The target is an anti-sigma factor from Gordonia.

Target sequence: MAERVSLVRHAIGDVLDDTAVPETSAVDLLLALDAMCSVIIQCSDESRPLTCQCTVGDTHARLRVTGHLVGDVELRRRGYAWRLLDSAVDGLTVASHDDGSVQLSGHKAHRSAD

Starting nanobody, numbered sequentially along the chain: QVQLQESGGGLVQAGGSLRLSCAASGNIYRIYEMGWYRQAPGKEREFVASIDDDGDTYYADSVKGRFTISRDNAKNTVYLQMNSLKPEDTAVYYCAVIELYPGDSITGKLYWGQGTQVTVSS

A model of the two together, with the target as the first chain:
């Protein structure tokens, strides 16, 4: 599969390399982030920035992606991108606001060292 | 906020070349990476190429060997040299810039340009 949001994945990945997060966990987080961004980009307003946040805790990381929908379009919760997202992130939630902003949130547990 | 100004799109025959430019301006905090996405009619927006602040480059498989990305940090400008163009490259090309912000969480903001049309005729 061709990457859909490599620029975000690469930038956040570089910062994660400077943290205590294990490499395998960082890969999982970046895949989750890619999936979240891909879903939002499909329906988002190009004139507004997309915000990606990753908060690393001891046992898991919290992920949040915020975008802005085009007009009255609702976030599509189906298709390949959605299925990939649903499999990549735990506790996935969606929040929509009257100003057209939409937020995906979730978390991912770090992999234990073997 | 970061504003992006794209230029260089147009109509070209298959096998031809185009060079896209995108200048970032406005209230710039820290541009980490600059790049290009594209979207053909009826298709999803896809990554094309990017270049980070160290000069490392990344390309989608479909454009490797044909497209070259470069960056002028003094002008906050990214370039995409597109050679050996094919009809399949026809799309609106969007400049993209990611800023990184310090804080308790890793925060990136992805900004988009308005897009520039590239049309490759057979």
């Amino acid at each position: 599969m061709a990457e859909r949001v490599s620029l975000v994945r690469h930038a956040i990945g570089d910062v994660l390399d400077d943290t205590a997060v294990p490499e395998t966990s960082a890969v999982d987080l970046l895949l989750a982030l890619d999936a979240m961004c891909s879903v939002i980009i499909q329906c988002s307003d190009e004139s507004r920035p997309l915000t990606c946040q990753c908060t690393v805790g001891d046992t898991h990381a919290r992920l949040r992606v915020t975008g802005h929908l085009v007009g009255d379009v609702e976030l599509r919760r189906r298709g390949y991108a959605w299925r990939l997202l649903d499999s990549a992130v735990d506790g996935l939630t969606v929040a929509s606001h009257d100003d057209g902003s939409v937020q995906l949130s979730g978390h991912k547990a770090h992999r234990s060292a073997d | 906020q970061v504003q992006l100004q794209e230029s260089g799109g147009g109509l070209v025959q298959a096998g031809g070349s185009l060079r896209l430019s995108c200048a970032a301006s406005g209230n710039i905090y820290r541009i980490y990476e600059m790049g290009w996405y594209r979207q053909a009619p009826g298709k999803e927006r896809e990554f094309v190429a990017s270049i980070d602040d160290d000069g490392d480059t990344y390309y989608a498989d479909s454009v490797k060997g044909r497209f070259t990305i470069s960056r002028d940090n003094a002008k906050n400008t990214v370039y995409l040299q597109m050679n050996s163009l094919k009809p399949e490259d026809t799309a609106v090309y969007y400049c993209a810039v990611i800023e990184l912000y310090p804080g308790d969480s890793i925060t990136g903001k992805l900004y988009w340009g308005q897009g520039t049309q590239v049309t490759v005729s057979s």

All structures and binding effects described here are computed predictions, and none has been tested by experiment.

Round 1 makes D52->N in the binder's CDR2 and A96->L and I98->L in CDR3, and predicted affinity is much lower than for the starting design. L98 still meets target helix residues L7 and A11 but loses V8, while binder E33 and Y37 lose hydrogen bonds to the helix. Removing the charge of D52, close to target D14, does not rescue the combination. The starting design remains the current lead.

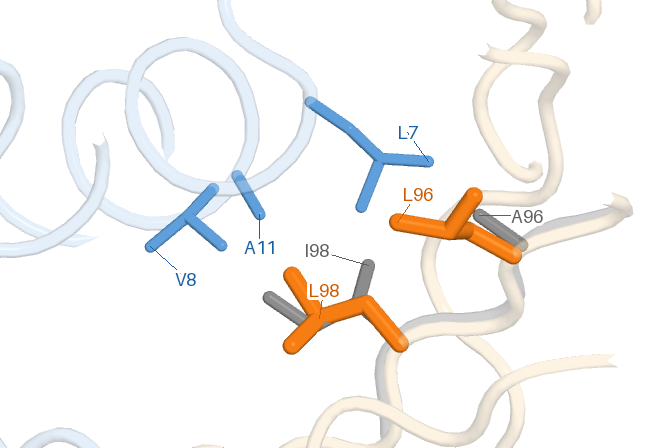
I98->L and A96->L by target L7, V8 and A11, with old side chains gray, new ones orange and target residues blue. Dashes in these pictures mark polar contacts in a single prediction; some don't hold up in repeat predictions, and the text doesn't count them.

Round 2, with S105->T, I106->G and L110->Q in CDR3, ranks far lower. In the current lead, I106 rests against target I12, V15 and L16, and L110 against V8, while their backbones hydrogen-bond to a target strand. The variant has no reliable bound model, plausibly because both hydrophobic side chains are gone.

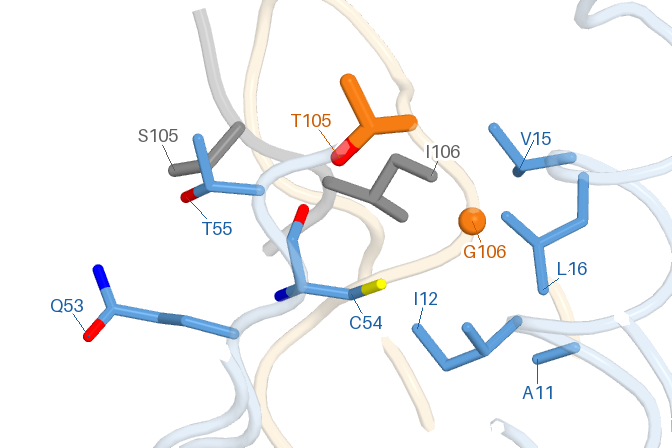
I106->G and S105->T overlaid on the earlier pose, near target I12, V15, L16 and T55.

Round 3 tries Y101->E in CDR3, which is predicted to be severely damaging. The nanobody can no longer be placed with confidence, yet Y101 has no consistent target partner, so the contacts do not explain this.

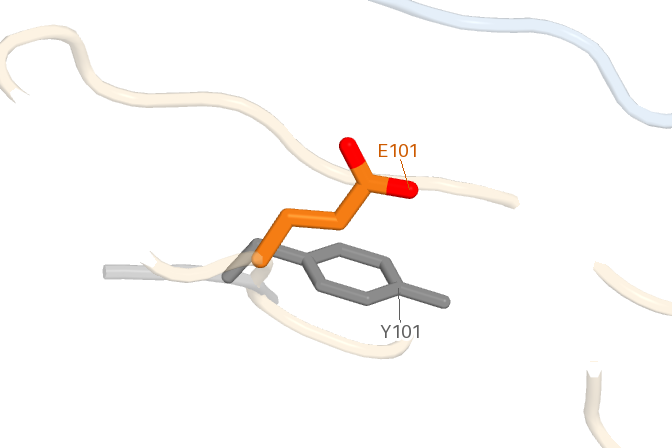
Y101->E, with no target residue close enough to draw.

Round 4 combines Y32->S, Y58->V and E99->D, one in each CDR, and is expected to enhance affinity. The tyrosines give up their hydrogen bonds to target D14 and H10, and position 99 makes no lasting contact either way. In exchange, binder E33 reaches target A11, and framework Y37 hydrogen-bonds to target S6 and the E3 backbone. Smaller side chains may let the helix settle differently. All three edits enter the current lead.

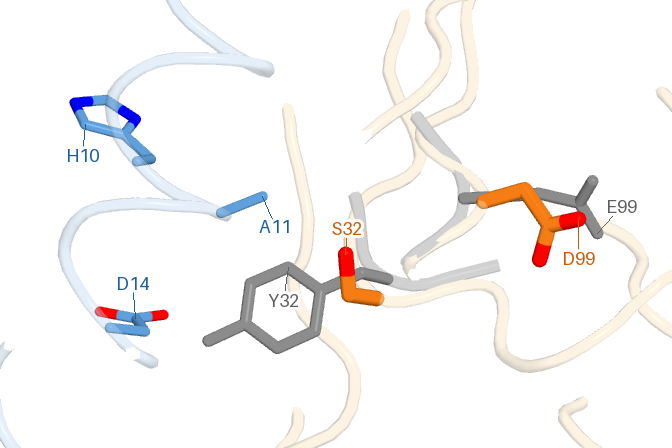
Y32->S and E99->D, shown with target H10, A11 and D14.

In round 5, I98->Y, L100->P and G108->N are predicted to diminish binding sharply. Before the edits, I98 and L100 lie on the target helix, and G108 pairs its backbone with target C52. No convincing complex forms; crowding or a proline-distorted loop could be responsible.

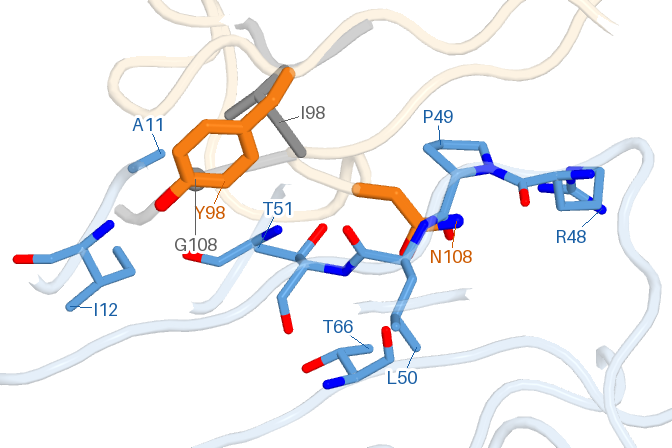
I98->Y and G108->N on the earlier pose, with target V8, A11, I12 and T51.

Round 6 isolates I106->G, and predicted affinity is far lower. Glycine could still make the backbone hydrogen bond to target C54, so the loss of a defined binding mode suggests that the side chain's hold on I12, V15 and L16 matters, perhaps along with its stiffening of the loop.

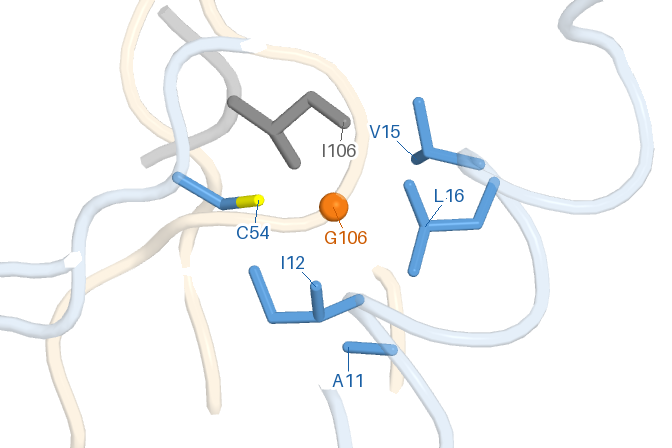
I106->G on the earlier pose, facing target I12, V15 and L16.

Round 7 brings I98->M, D104->H and T107->Y, and ranks much lower. It alters both the helix contact at binder 98 and the strand contacts with target T55 and Q53. Without a trustworthy bound structure, the cause cannot be narrowed down.

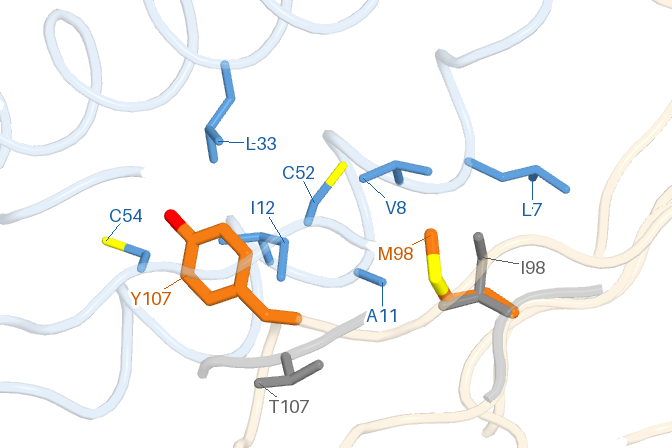
T107->Y and I98->M on the earlier pose, with target L7, V8, C52 and C54.

Round 8, with A96->V, T107->R and Y111->M, is expected to reduce affinity greatly. In the current lead, A96 only grazes target L7, whereas T107 lies against Q53 and Y111 against P49. The variant's placement is uncertain, possibly because it loses a strand-favoring threonine and an aromatic partner for the proline.

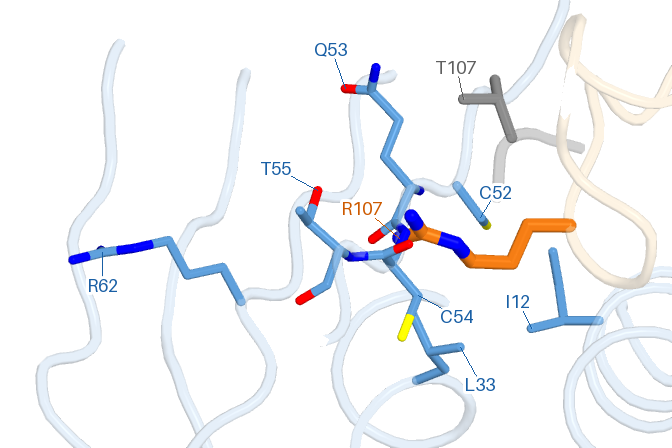
T107->R on the earlier pose, near target Q53, T55 and R62.

Round 9 introduces M34->F, S50->F and A96->W, which together are predicted to be highly damaging. All three original residues just brush target L7. Three aromatic rings may overfill that space or disturb the nanobody's own packing, and no dependable complex emerges.

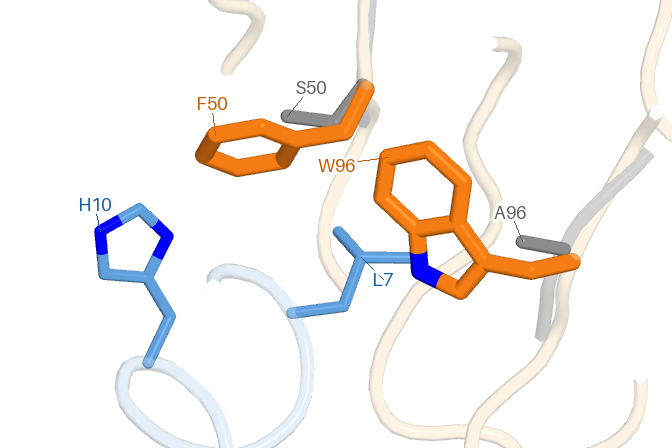
S50->F and A96->W on the earlier pose, beside target L7 and H10.

Round 10 makes the single CDR3 edit D104->Y, predicted to boost binding. Aspartate hardly reaches target T55, but tyrosine packs against it, and binder P102 gains contact with target V15. The broad ring probably covers the strand's surface better than a short, charged group. Y104 joins the current lead.

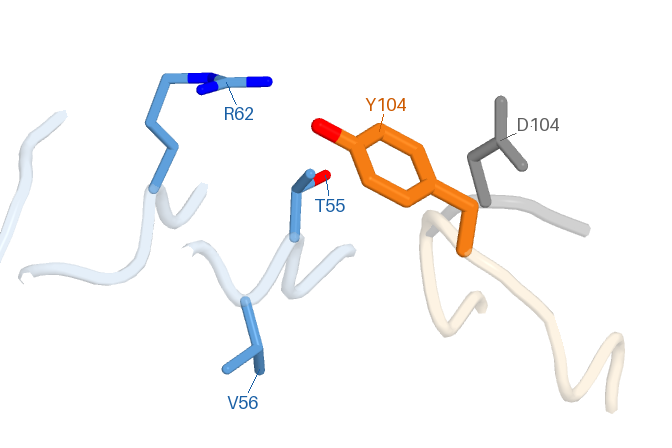
D104->Y beside target T55, V56 and R62.

With L110->P in round 11, predicted affinity is much lower. L110 both touches target L50 and shares a backbone hydrogen bond with it. Proline lacks an amide hydrogen and fits strands poorly, which may explain why the model finds no settled arrangement.

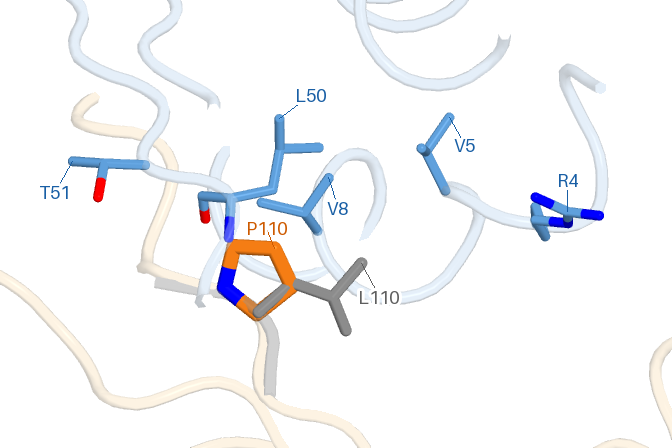
L110->P on the earlier pose, near target V5, V8 and L50.

Round 12 tests V97->I, L100->Y and S105->V, and ranks far below the current lead. Y100 extends leucine's contact with target V15 to A11 and I12, while position 97 stays marginal. However, V105 trades a hydrogen bond to target T55 for contact with Q53, and framework Y37 lets go of target E3, R4 and S6. The local gain seems to come at a cost elsewhere.

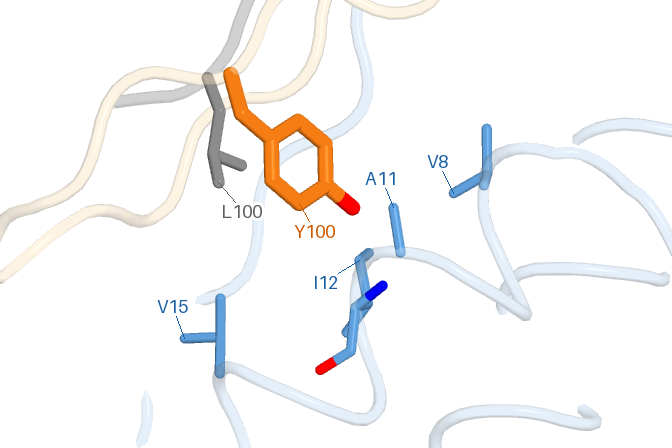
L100->Y among target V8, A11, I12 and V15.

Round 13 repeats I106->G, now with Y104 present, and is again expected to reduce affinity steeply. The complex is poorly defined, so the tyrosine apparently cannot make up for isoleucine's hydrophobic contacts.

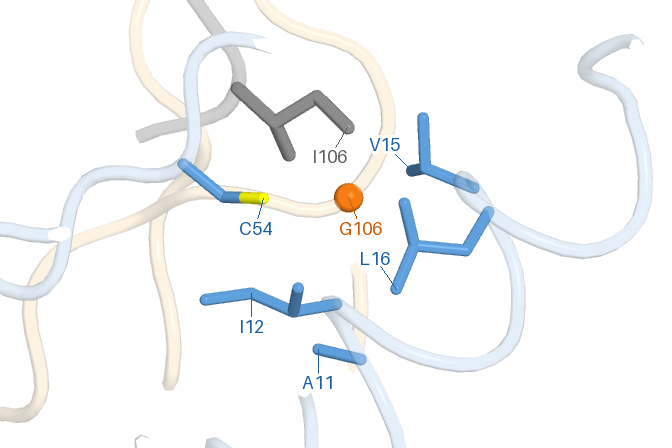
I106->G on the earlier pose, with target I12, V15, L16 and C54.

In round 14, Y104->E, I106->K and Y111->R are predicted to diminish binding drastically. Charges replace the rings lying on target T55 and P49 and the isoleucine facing the nonpolar helix patch. No credible complex results, and burying a lysine is one likely difficulty.

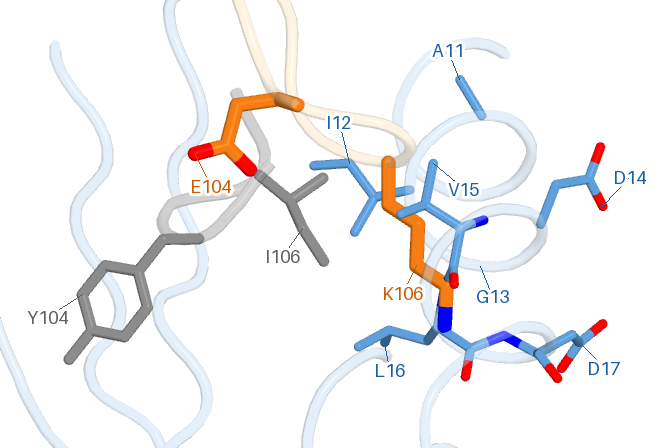
I106->K and Y104->E on the earlier pose, with target I12, V15 and L16.

Round 15 makes E33->D in CDR1, S50->H in CDR2 and I98->V in CDR3, and predicted affinity is higher. D33 keeps the hydrogen bond to target H10 but no longer sits close to the negative D14. H50 lies against target L7 and H10, where serine only skimmed L7, and V98 retains L7, V8 and A11. Less repulsion and fuller packing may both contribute, and the three edits pass into the current lead together.

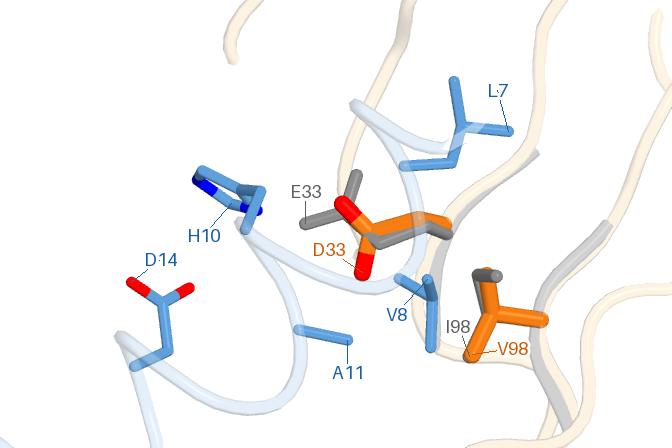
E33->D and I98->V along target L7, V8, H10, A11 and D14.

Round 16, with S105->Y, I106->F and Y111->D, ranks much lower. It replaces the serine bonded to target T55, enlarges the residue facing I12, V15 and L16, and removes the ring from P49. Any of these could account for the unresolved binding mode.

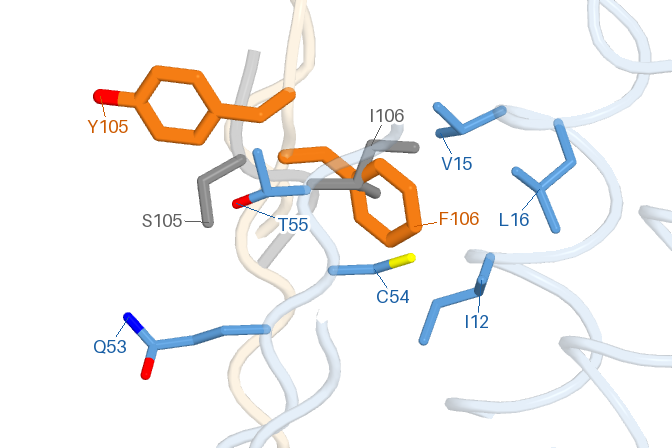
I106->F and S105->Y near target I12, V15, L16 and T55.

Round 17 combines V98->E, Y104->P and I106->G, and is predicted to be very damaging. The variant has no secure placement, as with G106 alone, so the added cost of a charge near target L7 and V8, or of proline by T55, is unknown.

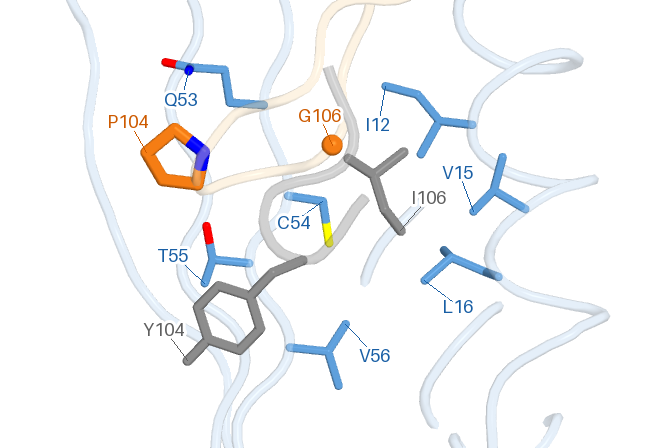
I106->G and Y104->P on the earlier pose, with target I12, V15, L16 and T55.

Round 18 tries I106->D alone, and predicted affinity is far lower. The bound model again becomes unreliable, presumably because target I12, V15 and L16 offer a carboxylate nothing in return for the water it must shed.

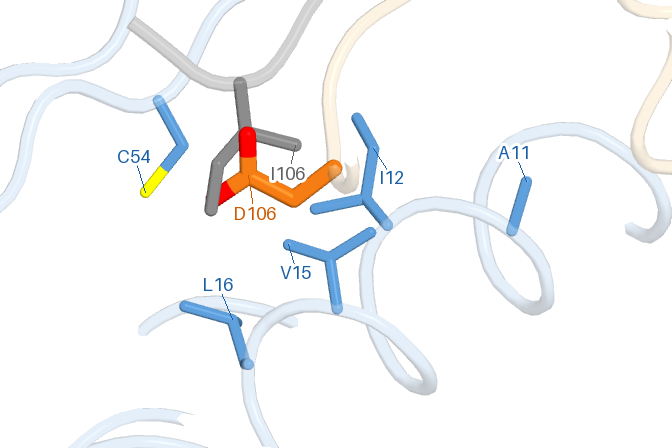
I106->D on the earlier pose, facing target I12, V15 and L16.

Round 19 makes D52->S, I106->M and G108->H, and is expected to reduce affinity. The backbone bonds to target C52 and C54 survive, and H108 reaches V8, A11 and I12. But M106 keeps only V15 of its three helix partners, and S52 largely releases target H10. The drop is milder than in other variants at 106, perhaps because methionine is both nonpolar and flexible.

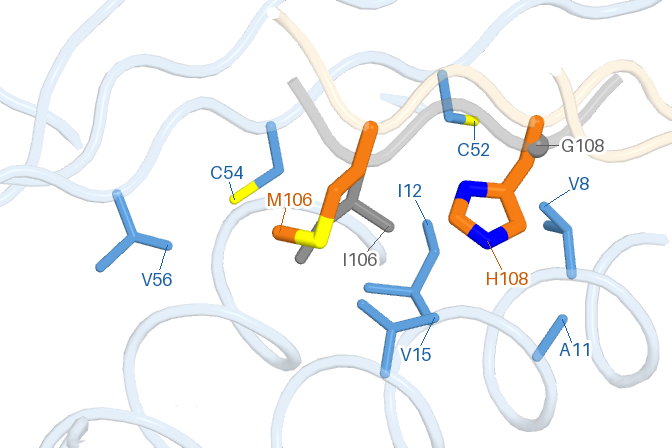
I106->M and G108->H among target V8, I12, V15, C52 and C54.

The best design overall is that of round 15, which ranks far higher than the start and carries Y32->S, E33->D, S50->H, Y58->V, I98->V, E99->D and D104->Y.

Final sequence: QVQLQESGGGLVQAGGSLRLSCAASGNIYRISDMGWYRQAPGKEREFVAHIDDDGDTVYADSVKGRFTISRDNAKNTVYLQMNSLKPEDTAVYYCAVVDLYPGYSITGKLYWGQGTQVTVSS

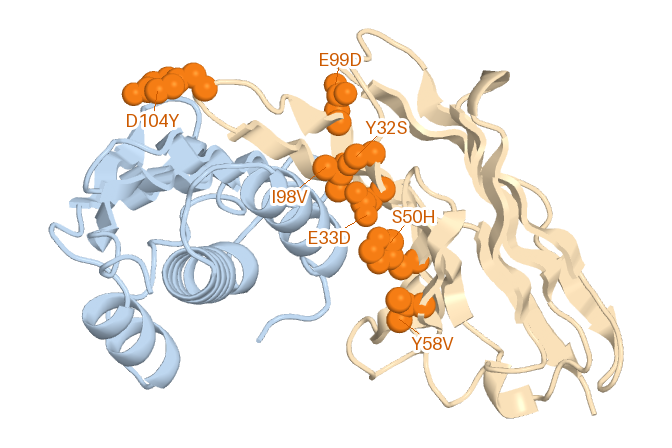
The final complex, with the target pale blue, the binder pale orange and side chains that differ from the start as orange spheres.

The predictions favor a binder that holds the target's strand and helix together. The CDR3 backbone at 106, 108 and 110 pairs with target C54, C52 and L50, and isoleucine at 106 covers I12, V15 and L16. Alongside, the models prefer tyrosine at 104 against target T55, and retain a hydrogen-bonding serine at 105, leucine at 110 and tyrosine at 111.

Against target L7, V8, H10 and A11, the favored combination is a compact, branched valine at 98, histidine at 50 and a short hydrogen-bonding aspartate at 33. Smaller residues at 32 and 58 are also favored as part of a group. Framework Y37 holds the start of the helix, and R45 forms a salt bridge with target E46.

The predictions argue most clearly against glycine or aspartate at 106, proline at 110 and glutamate at 101. Bulky or charged residues at 98 also fare poorly, though they appear only alongside other edits.